# Substitutions in a minibinder against an ATPase

The starting design was a helical minibinder of 66 residues, set against an ATPase, or possibly one domain of it.

Target sequence: MQFKELNELFSEDRLKAYASDDEHRANLLLIGELAPKLGIIEIITRNKTAQILGDMDSVFISRQTFGYWCRVIDQNKIHNDLLDLRGLNLSKYSKFNRQSKSTMLNYKKVKICYSLLLTIRNRALHWENLYKLNTDGTPRISTNLDGIVVGVDPESLKLFIDDILCCFNEDLKGYLE

Starting design: MNLPKETYKELEKLFDIYEKFKAKGDTRQAREEATDIKELLEMNGVPYSDDEEQFERDIRELLASQ

Folding the sequences together gives this model.
Amino acid sequence: MQFKELNELFSEDRLKAYASDDEHRANLLLIGELAPKLGIIEIITRNKTAQILGDMDSVFISRQTFGYWCRVIDQNKIHNDLLDLRGLNLSKYSKFNRQSKSTMLNYKKVKICYSLLLTIRNRALHWENLYKLNTDGTPRISTNLDGIVVGVDPESLKLFIDDILCCFNEDLKGYLE
Amino acid sequence: MNLPKETYKELEKLFDIYEKFKAKGDTRQAREEATDIKELLEMNGVPYSDDEEQFERDIRELLASQ
């Protein structure tokens, strides 16, 4: 397939956002790998949040976006009931994560991870460039909680999502295999 | 043993929120804050009571000692 045909099909502006046609292809394949795992996390999050809070209509539950559930988690502070991340080291997802190995309360880890998951999910659903970094080389997928910046480098995206799946249940990492 | 200054600040914040929800009768939110407080104490090797009133007295005493 010639470059002219690719520019006509995908647009020049889209293709210029990538280092190469190989990276654009790798991005599509990466999204395809992450999307079902993100779907599992969203389904579990929806079901556990509704179970924890109670009194929720099943039709209403099924119609809400992942962003809605992230807001409900924060507004009702159900983080500890939802997901135990105490054993998770957030510094491993980017060399730019300068947090001390000192303790971070579980609810803060869950808040950070859901902010990151929401960002990843939204970019994946829009087929955006997951390899893109900030101009200073820091990860573009990042969040800031009370001055604590946590990012996920592109090469760590699969590890991050697999780690979240494992924190729900070790067997979920292999559910799709 | 004395806690780091940042830990005392976090404990005070969590306990203020705990007391607010308890005063409102919001048992679920109060329990959630107590869980965070207990985790913070455990991280710092500080024991805590299973008795709610003793737990509260111990936290007040600890904060007063900073």

The binder sat mainly on its second helix. There R28 hydrogen-bonded to the backbone of target N76, E33 and D36 formed salt bridges with target K77, and E39 paired with target R86. L40 and M43 lay against target L105, while E10 reached from helix 1 to target K108.

All structures here were computed, so every effect on binding is a prediction rather than a measurement. Each step altered the best design so far, called the reference, and was compared with it.

## Step 1: K13I/D36E

K13, on helix 1, only brushed target D146. D36, on helix 2, paired with target K77, hydrogen-bonded to target N80 and rested against target Y107.

The variant ranked lower and could not be placed reliably on the target. Glutamate keeps the charge but adds a methylene, so it may have overshot N80, although K13I could also have been responsible.

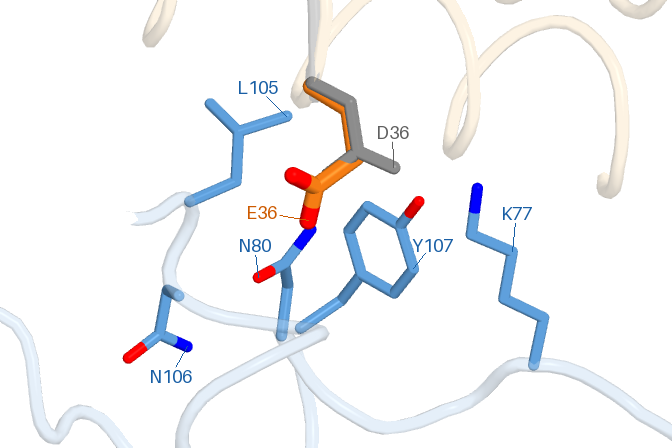
D36E overlaid on the reference pose near target K77, N80 and Y107, with the old side chain gray, the new one orange and target residues blue. These views use one predicted model apiece and draw its polar contacts as dashes; only those that persist from model to model count as bonds in the text.

## Step 2: E33Q/D36A

Both substitutions removed a helix 2 carboxylate paired with target K77, and D36 also held target N80 and Y107.

Computed binding went down, and no dependable pose emerged. Neither glutamine nor alanine can form a salt bridge, so the lysine was probably left without a counter-charge.

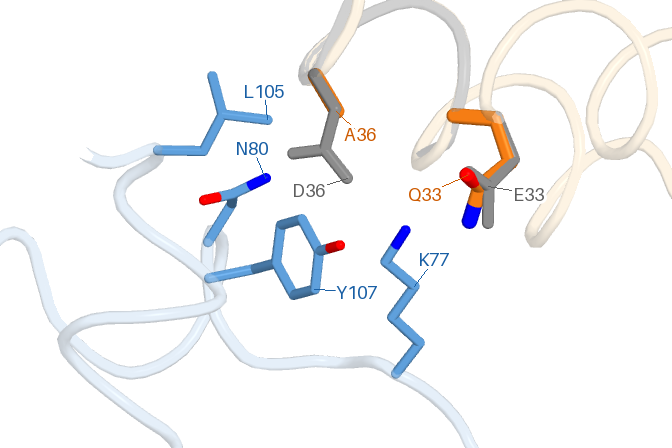
E33Q/D36A overlaid on the reference pose near target K77, N80 and Y107.

## Step 3: L14F/L40F

L14, on helix 1, grazed target K77, L105 and Y107. L40, on helix 2, lay against target L105.

The pair was predicted to weaken binding, and the placement became uncertain. Phenylalanine is hydrophobic like leucine, but its rigid rings may have crowded the space around L105.

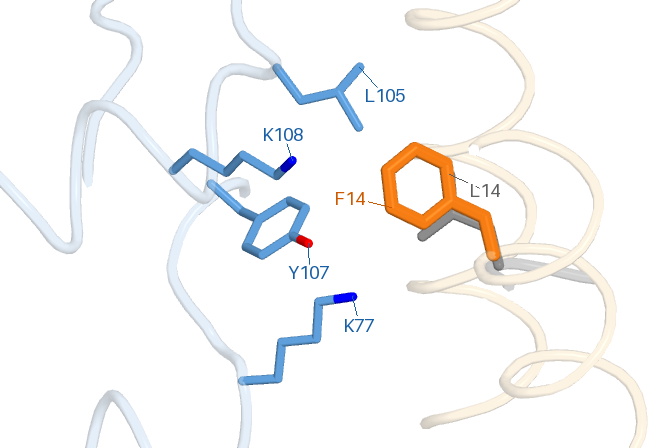
L14F overlaid on the reference pose near target K77, L105 and Y107.

## Step 4: E10G/E39F

E10 formed the salt bridge with target K108. E39 paired with target R86, touched target L105 and hydrogen-bonded to the backbone of target N106.

This variant ranked lower, with no trustworthy pose. Losing both charged anchors was a plausible cause, and glycine may also have loosened helix 1.

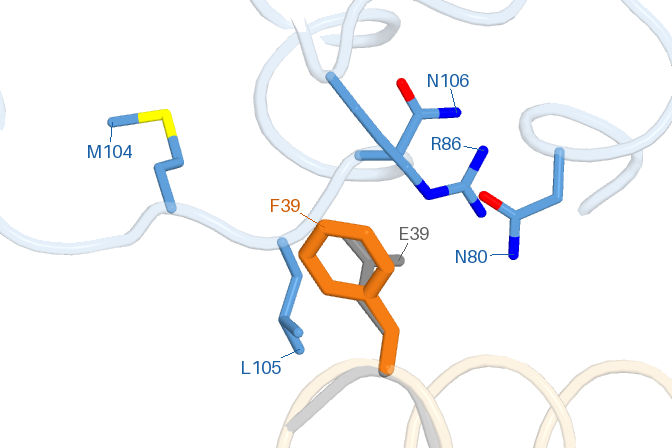
E39F overlaid on the reference pose near target R86, L105 and N106.

## Step 5: E10T/E33K

E10 and E33 each faced a target lysine, K108 and K77 respectively.

Computed binding fell, and the complex was poorly defined. Threonine is short and neutral, while a lysine at 33 would be expected to repel K77. Either could have accounted for the loss.

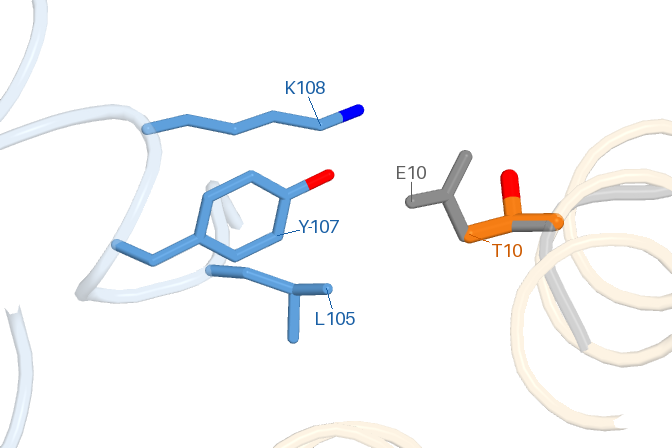
E10T overlaid on the reference pose near target L105, Y107 and K108.

## Step 6: Q29K/E32S

Both positions lay on helix 2. Q29 skimmed target N76 and K77. E32 leaned on target K77 and N80 and hydrogen-bonded to N80, but sat near the like charge of target D81.

The pair was predicted to strengthen binding greatly and became the reference. K29 settled against N76, and S32 hydrogen-bonded to the backbone of K77. Binder F21 gained contact with K77 and binder E39 with target N106, although D36 lost its salt bridge. Serine probably relieved repulsion from D81 and allowed a closer fit, but its share could not be separated from that of K29.

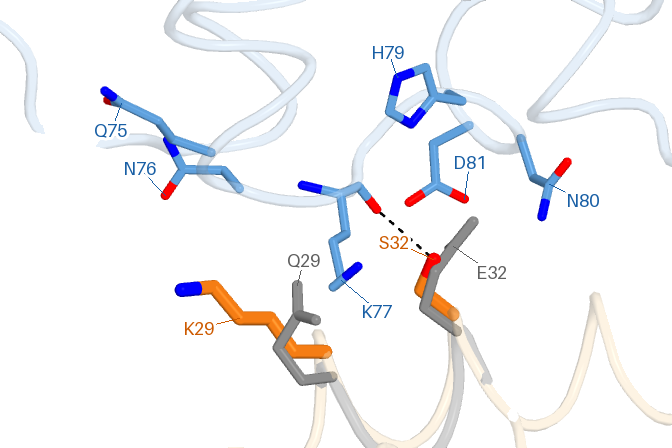
Q29K/E32S near target N76, K77, N80 and D81.

## Step 7: E6D/E33D

Two glutamates were shortened. E6, on helix 1, had no lasting target contact, whereas E33 lay against target K77 and paired with its charge.

The variant ranked higher and was carried forward. D6 stayed clear of the target, and D33 kept the salt bridge. Binder R28 now packed against target N76, and binder K29 against K77. The shorter acid at 33 may have let this end of helix 2 nestle closer, though it was not tested alone.

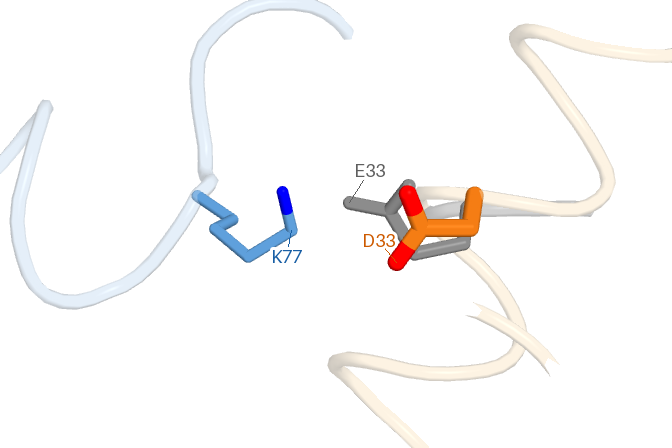
E33D beside target K77.

## Step 8: E10A/S32T

E10 paired with target K108, and S32 hydrogen-bonded to the backbone of target K77.

Computed binding dropped steeply, leaving no reliable pose. Threonine keeps the hydroxyl, but its branch may have fitted poorly so near the target backbone. The missing charge at 10 was an equally plausible cause.

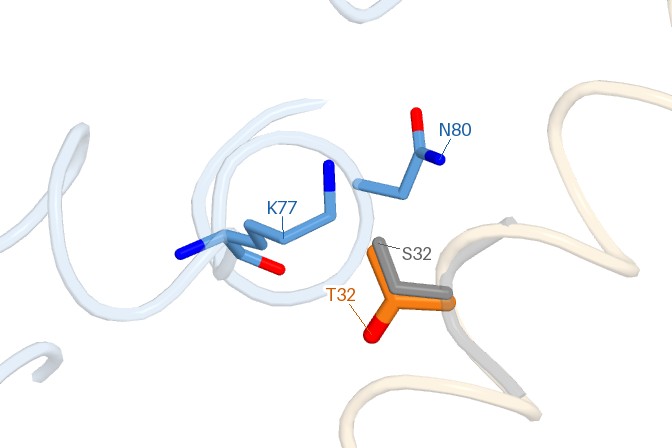
S32T overlaid on the reference pose near target K77 and N80.

## Step 9: L14E/S32K

L14 lightly touched target L105 and Y107, while S32 held the backbone of target K77.

The variant ranked far lower, and its placement was doubtful. Lysine at 32 gave up the short hydroxyl and brought a positive charge toward K77. Glutamate at 14 put a charge into fairly hydrophobic surroundings, which may also have been costly.

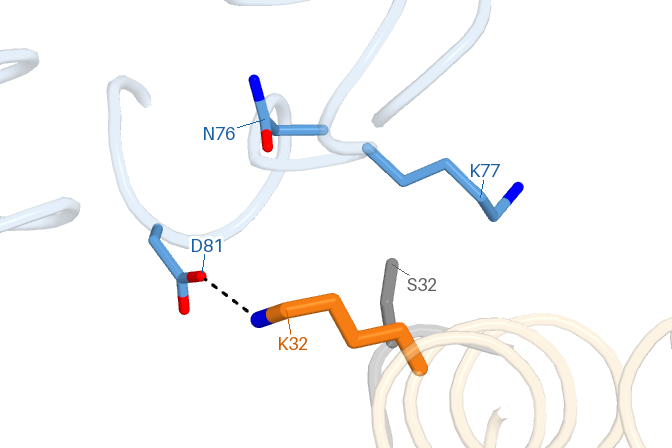
S32K near target N76, K77 and D81.

## Step 10: R28H/M43G

These substitutions lay at opposite ends of helix 2. R28 packed against target N76 and hydrogen-bonded to its backbone, and M43 covered target T103 and L105.

They were predicted to weaken binding severely. H28 only grazed target N76, K77, I78 and D81, and G43 made no lasting contact. A new hydrogen bond from binder E10 to target Y107 did not compensate. Histidine probably lacked arginine's reach, while glycine removed packing and may have destabilized the helix.

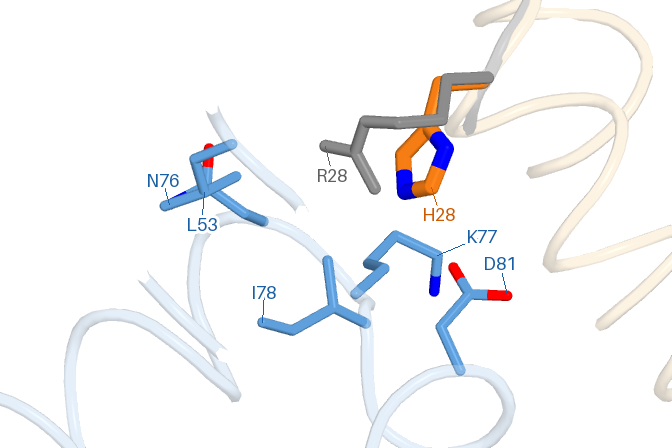
R28H near target N76, K77, I78 and D81.

## Step 11: R28K/K29E

R28 held the backbone of target N76, and its neighbor K29 lay across target N76 and K77.

Computed binding went far down, with no well-defined pose. Lysine keeps arginine's charge but lacks its broad, hydrogen-bonding guanidinium group. Glutamate at 29 may also have been a poor partner for nearby backbone carbonyls.

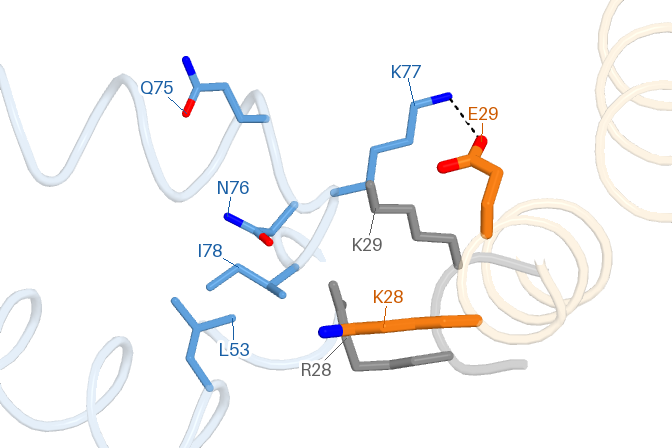
R28K/K29E near target Q75, N76 and K77.

## Step 12: R28K/K29G

The same two residues, both resting on target N76, were replaced, this time with glycine at 29.

This variant also ranked far lower, though it had a pose. K28 hydrogen-bonded to the backbone of target I52 instead, and G29 scarcely reached N76. Binder E10 and L14 gained contacts with target Y107, and D36 regained its bridge to target K77, but binder T35 and E39 lost packing on target N80 and N106. The weakened grip on N76 probably shifted the binder. R28K was common to both steps, making it a suspect without proving it the cause.

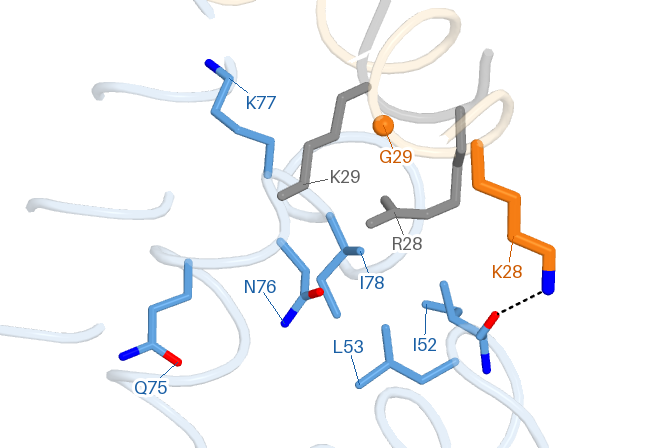
R28K/K29G near target I52, N76 and K77.

## Step 13: T7V/N44Q

Neither T7, on helix 1, nor N44, at the end of helix 2, touched the target consistently.

Computed binding went up, and the variant became the reference. V7 brushed target S102 and T103, and Q44 hydrogen-bonded to S102. Binder E10 and L40 gained packing on T103, and binder K13 paired with target D146, while M43 left T103 and L105. Glutamine's extra methylene probably brought its amide within reach of the target loop, and valine may have helped seat this edge.

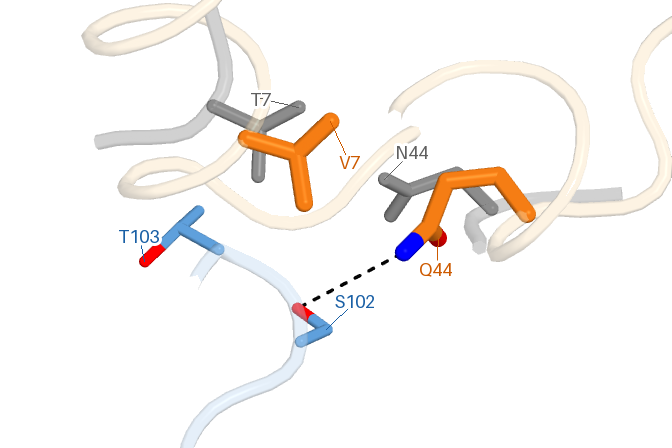
T7V/N44Q near target S102 and T103.

## Step 14: E10Y/R28H

By now E10 touched target T103, hydrogen-bonded to target Y107 and paired with target K108. R28 still gripped target N76.

The pair was predicted to weaken binding sharply, and no convincing pose remained. Tyrosine cannot supply the salt bridge, and histidine is shorter than arginine, so both ends of the interface probably suffered.

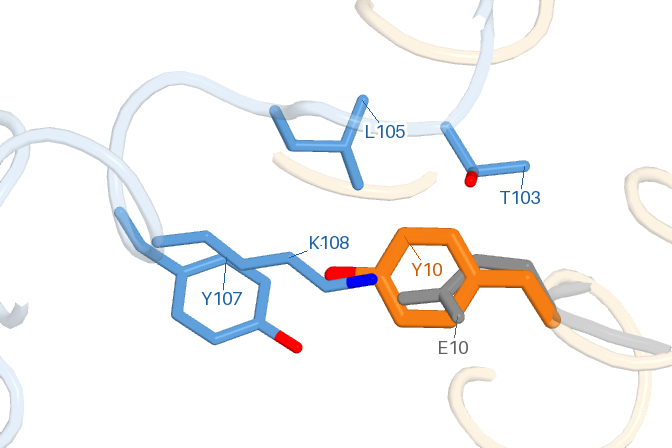
E10Y overlaid on the reference pose near target T103, Y107 and K108.

## Step 15: K24A/I59A

K24, on helix 1, and I59, on helix 3, had no regular contact with the target.

Computed binding was essentially unchanged, and the reference was kept. Neither alanine engaged the target, which fitted the result. Binder S32 lost packing on target K77, and binder E39 lost its bridge to target R86. The contacts did not explain why these losses cost so little.

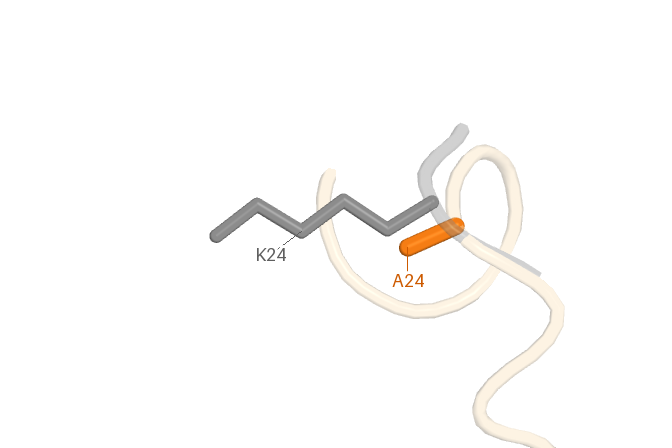
K24A, with no target residue close enough to be drawn.

## Step 16: K13V/L40T

K13 formed a salt bridge with target D146, and L40 lay against target T103 and L105.

The variant ranked far lower. V13 lost the target, and T40 hardly reached L105. Binder E10 lost T103 and its bridge to target K108, while R28 traded packing on target N76 for contacts with target I52, K77 and D81. Losing a charge pair and hydrophobic bulk together probably unseated the binder.

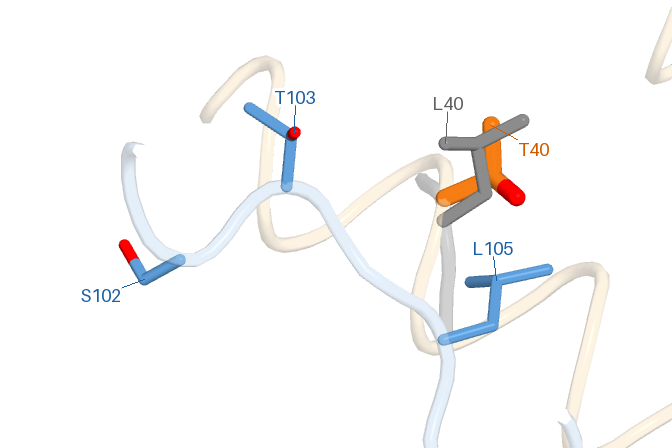
L40T near target S102, T103 and L105.

## The best design

The best design came from step 13 and carried E6D/T7V/Q29K/E32S/E33D/N44Q. It ranked far higher than the start, and its interface was modelled with confidence.

Final design: MNLPKDVYKELEKLFDIYEKFKAKGDTRKARSDATDIKELLEMQGVPYSDDEEQFERDIRELLASQ

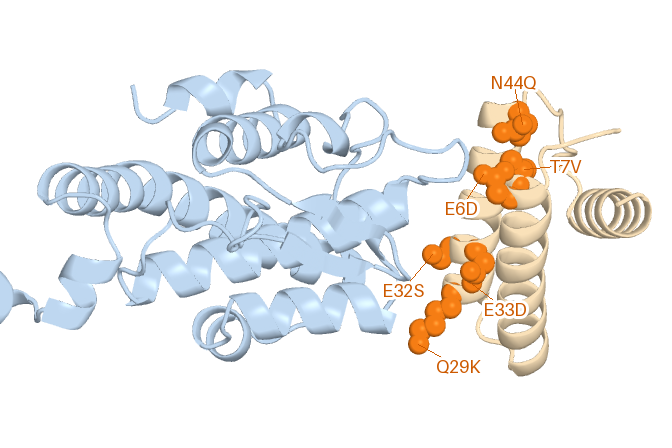
The whole final complex, with the target pale blue, the binder pale orange and the side chains that differ from the start as orange spheres.

## What this target wants

The predictions favor a helix laid from target N76 to the target loop at S102 to L105. At the N76 end, they favor arginine at binder 28 and lysine at 29, long side chains that pack and donate hydrogen bonds to the target backbone. Around target K77, they favor a small hydroxyl at 32, aspartate at 33 and packing from binder F21. Binder D36 suits target N80 and Y107, and binder E39 suits target R86 and N106.

At the other end, they favor leucine at 40 against target T103 and L105, and glutamine at 44 reaching target S102. Helix 1 adds complementary charges, with E10 facing target K108 and K13 facing target D146.

The predictions argue against removing the acids at 10, 33, 36 or 39, replacing R28, or putting glycine at contact positions. They also disfavor an acid near target D81, threonine or lysine at 32, and aromatic or small polar residues at 40. Because every step changed two residues, these preferences remain inferences about each position.